Researcher: The target is the importin subunit alpha-1-like protein from Trifolium pratense: MKLISPLLDLTKSESDIKEVAACVIYNVTRGSSEQMMSLPGKESIEVLCELLSSTDQKILESCLKGLDNLLANSAMAEIFFEMVDESVLDYGGVIDKLIALKKHDNTEIGDMAKKIEDKWIAH

The starting minibinder is: PKTAADFFRAILKLLRDLKDAYVAISNDDKDEEDVPFLIAVLEGFRKAFNSFPDEEGREIRDKYKDEFDEIIDEIYELINQ

Here is the predicted structure of the unmutated complex.
């Protein structure tokens, strides 16, 4: 896959680009399992997890729904937990962000954060 | 992005940069797996572009729609070469 490295470089240049990338990733996860598996798994998970600190509700919804979709796929869930085991992903930081999001004024965001914490992170 | 306009400008910038990255890959180095990836991502872009309509956002989205559609069409043409 020759396109992954240029795309990673693009997402490092501006925060607005990273946020839009999260929205695009989420919308890919809404498609077929084959479309989801076309995503670069580690990089997609990193972008979504990093942006859980966003103050934009649309971005938060994309990140939470995207993570829920990815973690429901067994191959992507395996990638996520390997990243945690290998300390590639800042797991404690993700947990702290989810704790804060459970208290969000928009109850839908809070409920999604709790769902992720209860089912996927608290293994 | 802070505003709807910022969001749509960022979508267009990322989409143009994706197109430029694909063009920059030599024809000999283009890979069969890049095409399914592009198709999936372009559908993701379409959904992202259309997923946030409120009254104000819809008016701003419509301002960028012709440019968005043109870039999407250009990428599909490149894929079909």
């Amino acid at each position: 896959m020759k396109l992954i490295s240029p795309l990673l470089d693009l997402t490092k240049s501006e925060s607005d680009i990273k946020e839009v990338a999260a929205c695009v990733i989420y919308n890919v996860t809404r498609g077929s399992s084959e479309q989801m598996m076309s995503l670069p798994g580690k990089e997609s998970i990193e972008v979504l997890c990093e942006l859980l600190s966003s103050t934009d509700q649309k971005i938060l919804e994309s990140c939470l729904k995207g993570l829920d979709n990815l973690l429901a796929n067994s191959a992507m869930a395996e990638i996520f937990f390997e990243m945690v085991d290998e300390s590639v992903l800042d797991y404690g930081g993700v947990i702290d962000k989810l704790i804060a999001l459970k208290k969000h004024d928009n109850t839908e965001i809070g409920d999604m954060a709790k769902k992720i914490e209860d089912k996927w992170i608290a293994h | 992005p802070k505003t709807a306009a910022d969001f749509f400008r960022a979508i267009l910038k990322l989409l143009r940069d994706l197109k430029d990255a694909y063009v920059a890959i030599s024809n000999d180095d283009k890979d069969e797996e890049d095409v399914p990836f592009l198709i999936a991502v372009l559908e993701g872009f379409r959904k992202a572009f259309n997923s946030f309509p409120d009254e104000e956002g819809r008016e701003i989205r419509d301002k960028y729609k012709d440019e968005f559609d043109e870039i999407i069409d250009e990428i599909y043409e490149l894929i079909n070469q």

Modeller: Every structure and binding outcome here is computed rather than measured.

Researcher: The first mutation is F52Y, where the binder's loop residue Phe52 rests against target Lys58. Relative to the start, is this mutant a tighter or a looser binder?

Modeller: Tighter, by prediction, so it becomes the incumbent, the design that further mutations build on. Tyr52 keeps that contact, and binder Pro53 now meets target Lys58 too. The added hydroxyl may suit these polar surroundings, though no new hydrogen bond appears.

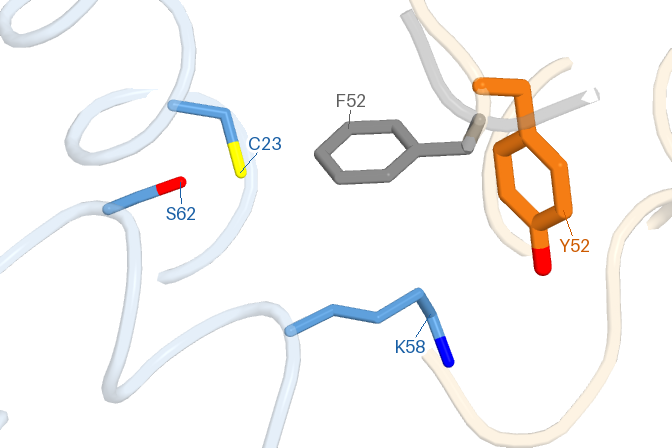
F52Y near target Cys23, Lys58 and Ser62, with the old side chain gray, the new one orange and target residues blue. In every panel, a dashed line is a polar contact in that particular model; the text follows the consensus of the predictions, so the two can differ.

Researcher: D34G/L38E/A40L/K47E alters binder helix 2. Asp34 hydrogen-bonds to the backbone of target Lys2 and Leu3, while Leu38, Ala40 and Lys47 touch target Leu3, Gln35 and Asn27, respectively. Does this mutant hold on as well as before?

Modeller: No, it is predicted to hold on far less well, and the incumbent stays. The binder shifts, and although Glu47 forms a salt bridge with target Arg30, Gly34 has no lasting contact. Losing the backbone bonds and placing charged Glu38 against hydrophobic target Leu3 are plausible costs.

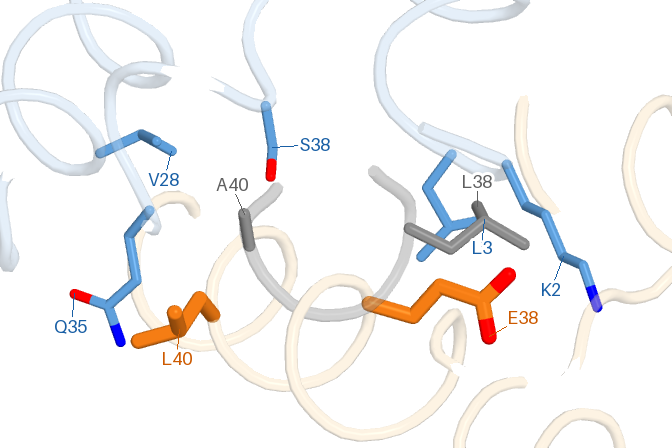
A40L and L38E with target Lys2, Leu3, Val28, Gln35 and Ser38.

Researcher: In P1N/A10N/D34F/E43L, binder Asp34 changes again. Pro1 touches target Asp16 and Glu19, Ala10 touches target Asp16 and Val20, and Glu43 grazes target Gln35. Is binding diminished?

Modeller: Yes, greatly diminished in the prediction, so these are dropped. The binder repositions, Asn1 disengages, and Asn10 lies against target Leu10 and Ile17. Phe34 still touches target Met1 and Leu3, but its ring cannot replace the aspartate's hydrogen bonds, which may contribute.

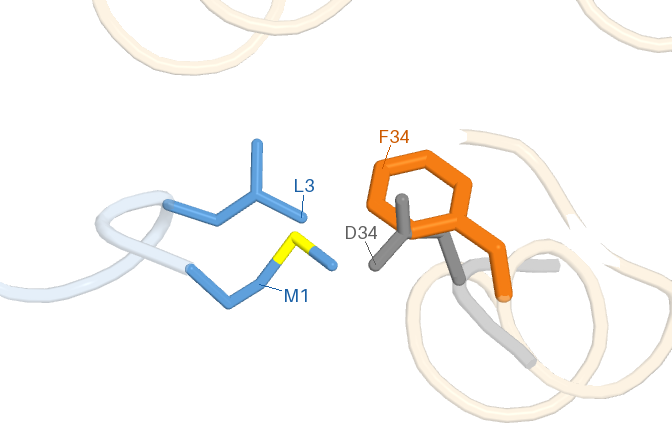
D34F beside target Met1 and Leu3, with the old binder overlaid on the new pose.

Researcher: D17W/E33L/F37Q/L38V replaces binder Phe37, which nestles among target Met1, Leu3, Leu7 and Pro40. Asp17, Glu33 and Leu38 meet target Leu10, Met1 and Leu3, respectively. Tighter or looser than the incumbent?

Modeller: Much looser, as modelled, and the incumbent stands. Gln37 hydrogen-bonds to the backbone of target Ser38 but leaves target Leu3, Leu7 and Pro40. An amide probably covers this hydrophobic patch poorly, though the other mutations may share the blame.

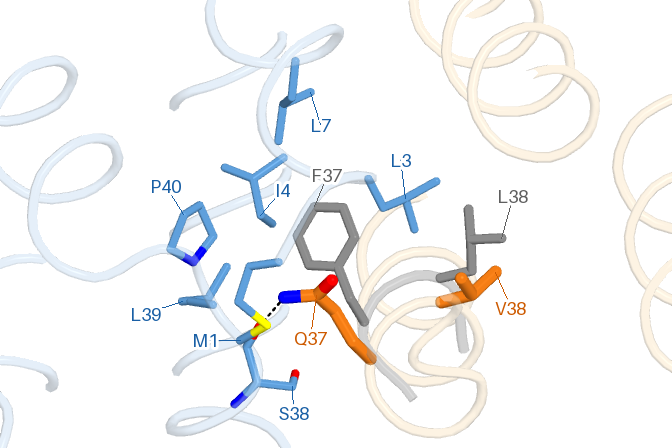
F37Q and L38V among target Met1, Leu3, Leu7, Ser38 and Pro40.

Researcher: Before K2L/V41L/F45M/A48T, binder Lys2 has no stable contact and Phe45 leans on target Val24. Val41 grazes target Val24 and Val28, and Ala48 grazes target Cys23, Val24 and Asn27. Does the mutant hold on as well?

Modeller: Yes, and it is predicted to do better, becoming the incumbent. Leu2 meets target Asp16 and makes a backbone hydrogen bond to target Asp56. Thr48 settles against target Cys23 and Val24 and hydrogen-bonds to target Asn27, while Met45 keeps its contact. Threonine's methyl and hydroxyl seem suited to that mixed surface, but no mutation can be credited alone.

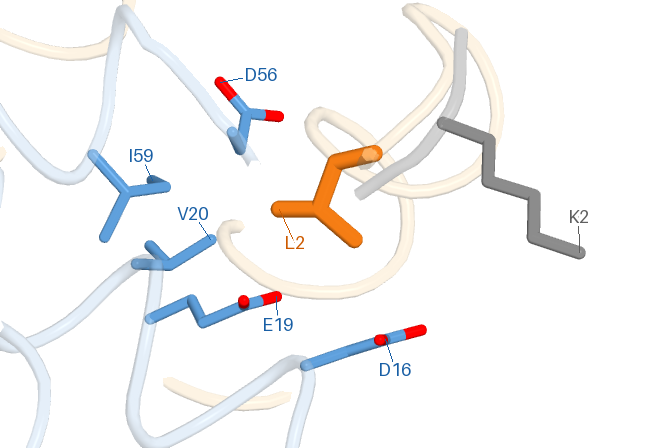
K2L near target Asp16, Glu19, Val20 and Asp56.

Researcher: I11L/D17Y/V23I/A24E falls in binder helix 1. Ile11 touches target Val20 and Asp17 touches target Leu10, while Val23 and Ala24 have no consistent target partner. Is binding diminished?

Modeller: No, predicted binding is enhanced, and all four mutations are carried forward. Tyr17 lies against target Pro6 and Leu10 and hydrogen-bonds to the proline's backbone. Leu11 stays on target Val20, and Ile23 and Glu24 remain off the interface. The tyrosine is the most visible change, but that does not establish it as the cause.

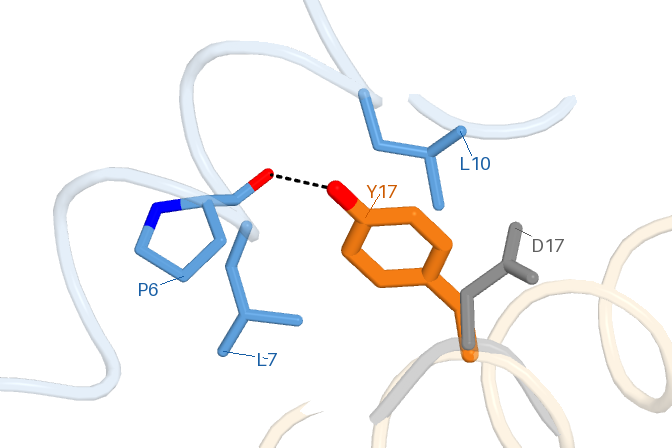
D17Y beside target Pro6, Leu7 and Leu10.

Researcher: Y17W/F37T/A40I/M45L replaces that tyrosine along with binder Phe37, which now contacts target Met1, Leu3, Ile4, Leu7, Leu39 and Pro40. Ala40 touches target Gln35, and Met45 target Val24. Is the mutant tighter or looser?

Modeller: Far looser in the prediction, so it is set aside. Thr37 bonds to the backbone of target Ser38 but retains only Met1 of the target's hydrophobic patch, probably being too small to cover it. Trp17 lacks the tyrosine's hydrogen bond, and bulkier Ile40 reaches target Val28 and Ser38, so the cause may be shared.

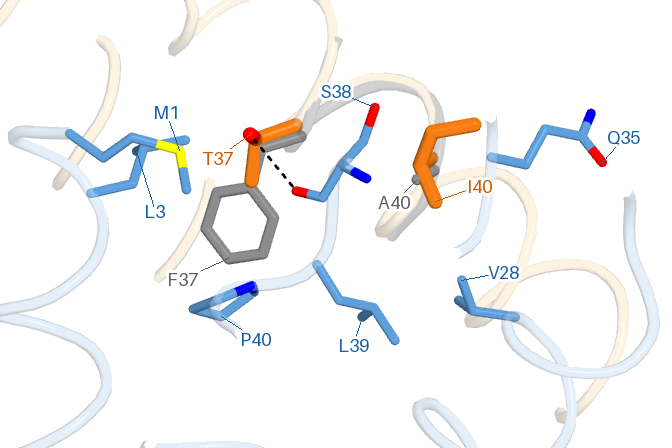
F37T and A40I with target Met1, Leu3, Val28, Gln35 and Ser38.

Researcher: Consider K13R/L18F/A21I/M45R. Binder Lys13 pairs with target Glu14 and touches target Ile17, Leu18 rests on target Leu3 and Leu7, Ala21 grazes target Leu3 and Pro6, and Met45 covers target Val24. Does it hold on as well?

Modeller: No, its computed hold is much weaker, and the incumbent remains. Arg13 adds a salt bridge to target Asp16, and Phe18 and Ile21 both rest on target Leu3, but Arg45 hardly reaches target Val24. A charge beside that valine, or extra bulk on helix 1, could be responsible.

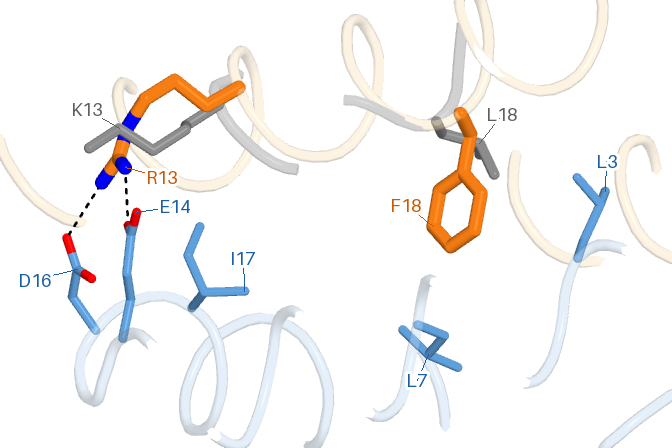
K13R and L18F with target Leu3, Leu7, Glu14, Asp16 and Ile17.

Researcher: F7V/L11S/F37L/E43D also changes binder Phe37 on its hydrophobic patch. Phe7 contacts target Val20, Cys23 and Lys58, Leu11 contacts target Val20, and Glu43 skims target Gln35. Is binding diminished?

Modeller: Yes, it is predicted to be, so nothing is kept. Val7 and Ser11 only brush target Val20, and Leu37 retains just target Met1 and Leu39. Asp43 gains a hydrogen bond to target Gln35, which apparently cannot repay the lost hydrophobic packing.

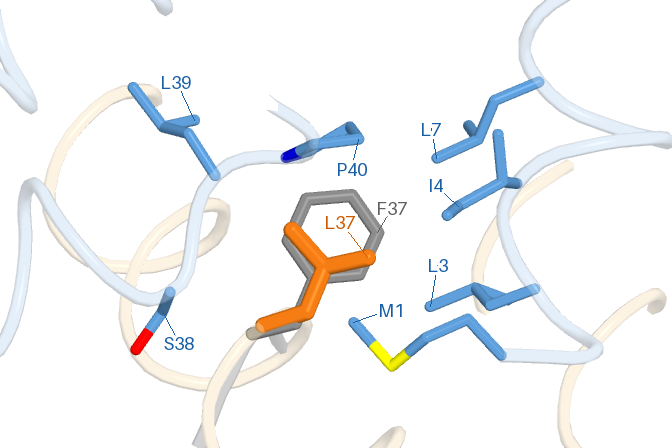
F37L among target Met1, Leu3, Ile4, Leu7, Leu39 and Pro40.

Researcher: K47Q comes alone, changing the helix 2 lysine that lies against target Asn27. Tighter or looser than the incumbent?

Modeller: Neither; predicted affinity is about the same, and Lys47 stays. Gln47 makes the same contact, suggesting that the positive charge is dispensable.

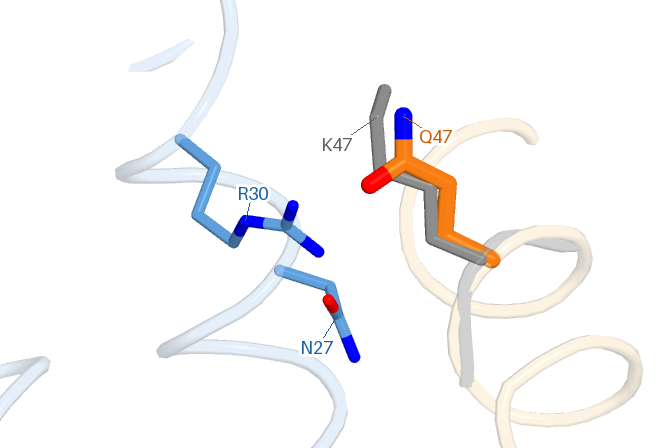
K47Q beside target Asn27 and Arg30.

Researcher: L14D/I25R/P36V/K47R changes that lysine too. Binder Leu14 touches target Ile17, Ile25 touches target Lys2 and Leu3, and Pro36 brushes target Ser38. Does this mutant hold on as well?

Modeller: No, it is expected to hold on less well and is dropped. Arg47 gains a hydrogen bond to the backbone of target Asn27, and Val36 meets target Glu34. However, Asp14 sits against target Leu10 and Arg25 against target Leu3. Charges give up favorable contact with water beside such oily residues, which may outweigh the gains.

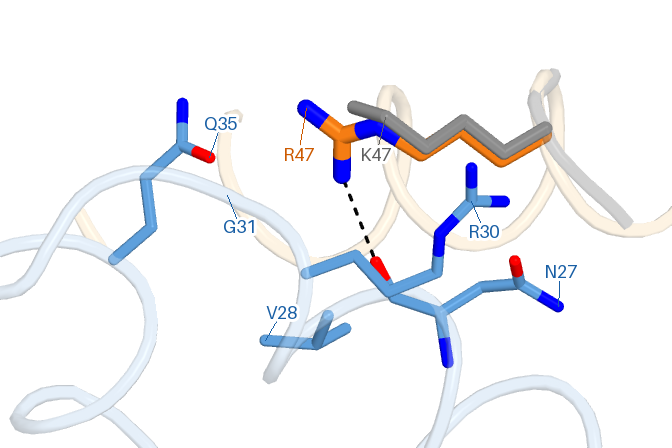
K47R near target Asn27, Val28, Arg30 and Gln35.

Researcher: F7E/Y17I/A21N/A40I removes two binder rings, Phe7 from target Val20, Cys23 and Lys58, and Tyr17 from target Pro6 and Leu10. Ala21 skims target Leu3 and Pro6, and Ala40 touches target Gln35. Is binding diminished?

Modeller: Yes, modelled binding falls sharply, leaving the incumbent in place. Glu7 forms a salt bridge with target Lys58, but leaves target Val20 and Cys23 and approaches the negative target Asp56. Lost packing and repulsion may both matter, as may the larger Ile40, which reaches target Val28.

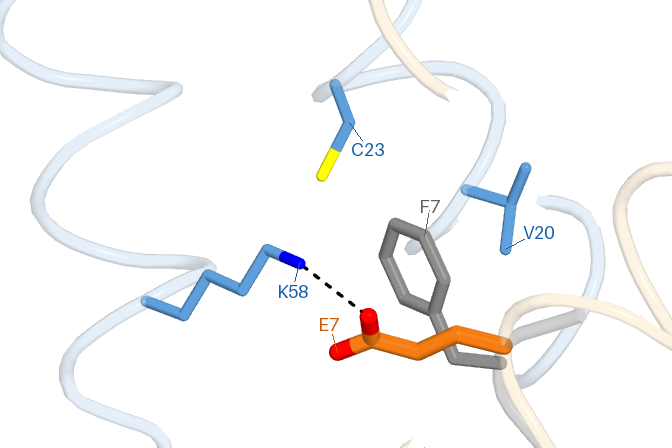
F7E with target Val20, Cys23 and Lys58.

Researcher: What about A40L alone, enlarging the binder alanine next to target Gln35? Is that tighter or looser?

Modeller: Looser, by prediction, so Ala40 stays. Leu40 adds contacts with target Val28, Ser38 and Leu39, while binder Ala10 loses target Ile17. Bulk here may disturb how the helices sit, which would also fit the earlier losses in mutants carrying leucine or isoleucine at this position.

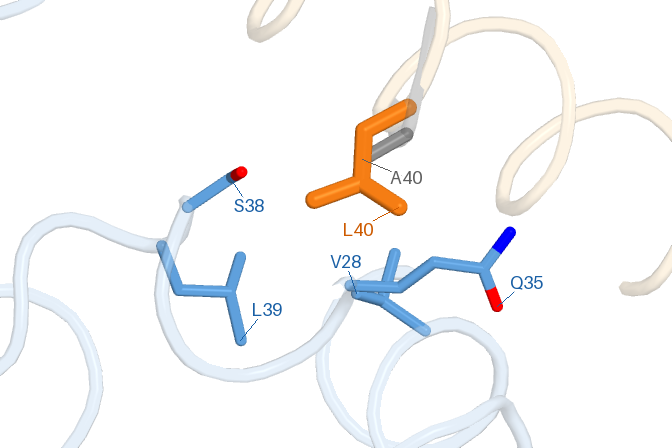
A40L among target Val28, Gln35, Ser38 and Leu39.

Researcher: Y17E changes only binder Tyr17, which touches target Pro6 and Leu10 and bonds to the proline's backbone. Does the mutant hold on as well?

Modeller: Yes, about as well in the prediction, though the incumbent is retained. Glu17 touches only target Leu10, and binder Ala21 now meets target Pro6. The ring and its hydrogen bond therefore seem dispensable, a reason not to credit D17Y alone for the earlier gain.

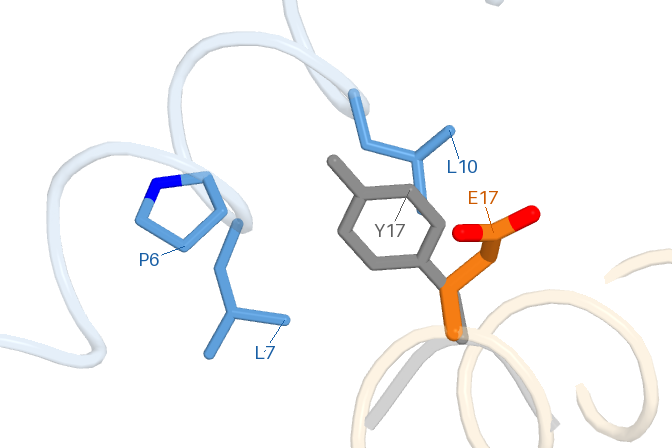
Y17E beside target Pro6, Leu7 and Leu10.

Researcher: D6E/Y17R/P36K/K47A replaces the same tyrosine. Binder Asp6 lies near the like-charged target Asp16, Pro36 skims target Ser38, and Lys47 touches target Asn27. Is binding diminished?

Modeller: No, computed binding is essentially unchanged, as is the incumbent. Arg17 keeps target Leu10 and pairs with target Glu14, Glu6 leaves the like charge behind, and Ala47 still touches target Asn27. Losses elsewhere, including binder Leu11's contact with target Val20, may offset any electrostatic benefit.

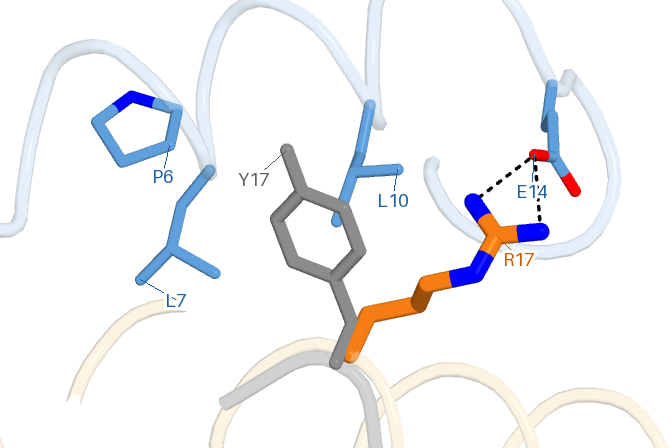
Y17R with target Pro6, Leu7, Leu10 and Glu14.

Researcher: P1S/Y17R/D29G/I71L puts that tyrosine mutation in different company. Binder Pro1 now touches target Asp56, while Asp29 in a loop and Ile71 in helix 3 have no lasting target contact. Tighter or looser?

Modeller: Neither; modelled affinity roughly matches the incumbent, which stays. Ser1 keeps the contact, Gly29 and Leu71 add none, and Arg17 again forms a salt bridge with target Glu14. Binder position 17 appears to accept either charge.

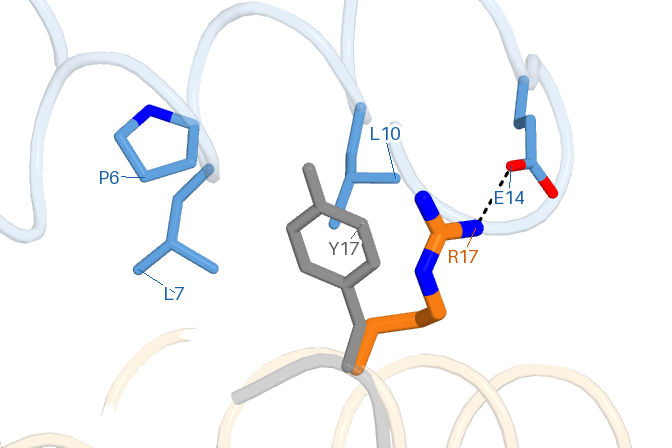
Y17R near target Pro6, Leu10 and Glu14.

Researcher: L18Y changes the helix 1 leucine resting on target Leu3 and Leu7. Does this mutant hold on as well as before?

Modeller: No, it is predicted to hold on less well, so Leu18 stays. Tyr18 hydrogen-bonds to the backbone of both leucines and touches target Pro6. Yet binder Leu14 loses target Ile17, Tyr22 loses target Leu3, and Tyr17 loses its hydrogen bond. The larger side chain probably gains its contacts at its neighbors' expense.

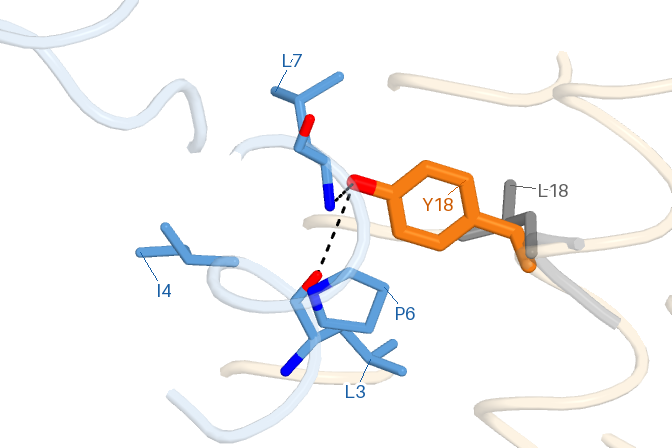
L18Y among target Leu3, Ile4, Pro6 and Leu7.

Researcher: Which design is best overall?

Modeller: The incumbent, carrying K2L/I11L/D17Y/V23I/A24E/V41L/F45M/A48T/F52Y, has a confidently modelled interface and is predicted to bind far better than the start: PLTAADFFRALLKLLRYLKDAYIEISNDDKDEEDVPFLIALLEGMRKTFNSYPDEEGREIRDKYKDEFDEIIDEIYELINQ

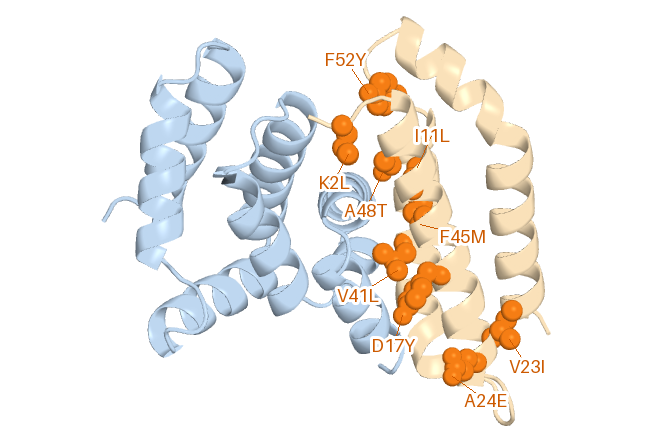
The final complex, with the target pale blue, the binder pale orange and side chains that differ from the start as orange spheres.

Researcher: What does this target want from a binder?

Modeller: The predictions favor hydrophobic packing edged with hydrogen bonds. Binder Phe37 covers the patch around target Leu3, Leu7 and Pro40, and Phe7 covers target Val20 and Cys23. Leucines at binder positions 11, 14 and 18, with Ile25 and Met45, extend that nonpolar face, while Asp34 bonds to the target's N-terminal backbone. Leu2, Thr48 and Tyr52 are favored at the binder's other edge. Most of these preferences are inferred from combined mutations, and only F52Y improves predicted binding in isolation.

Binder positions 17 and 47 appear tolerant. The predictions argue against leucine-sized bulk at 40, tyrosine at 18, smaller or polar replacements for Phe7 and Phe37, removing Asp34, and charges at 14, 25, 38 or 45. They favor preserving the existing fit over adding a contact that disturbs it.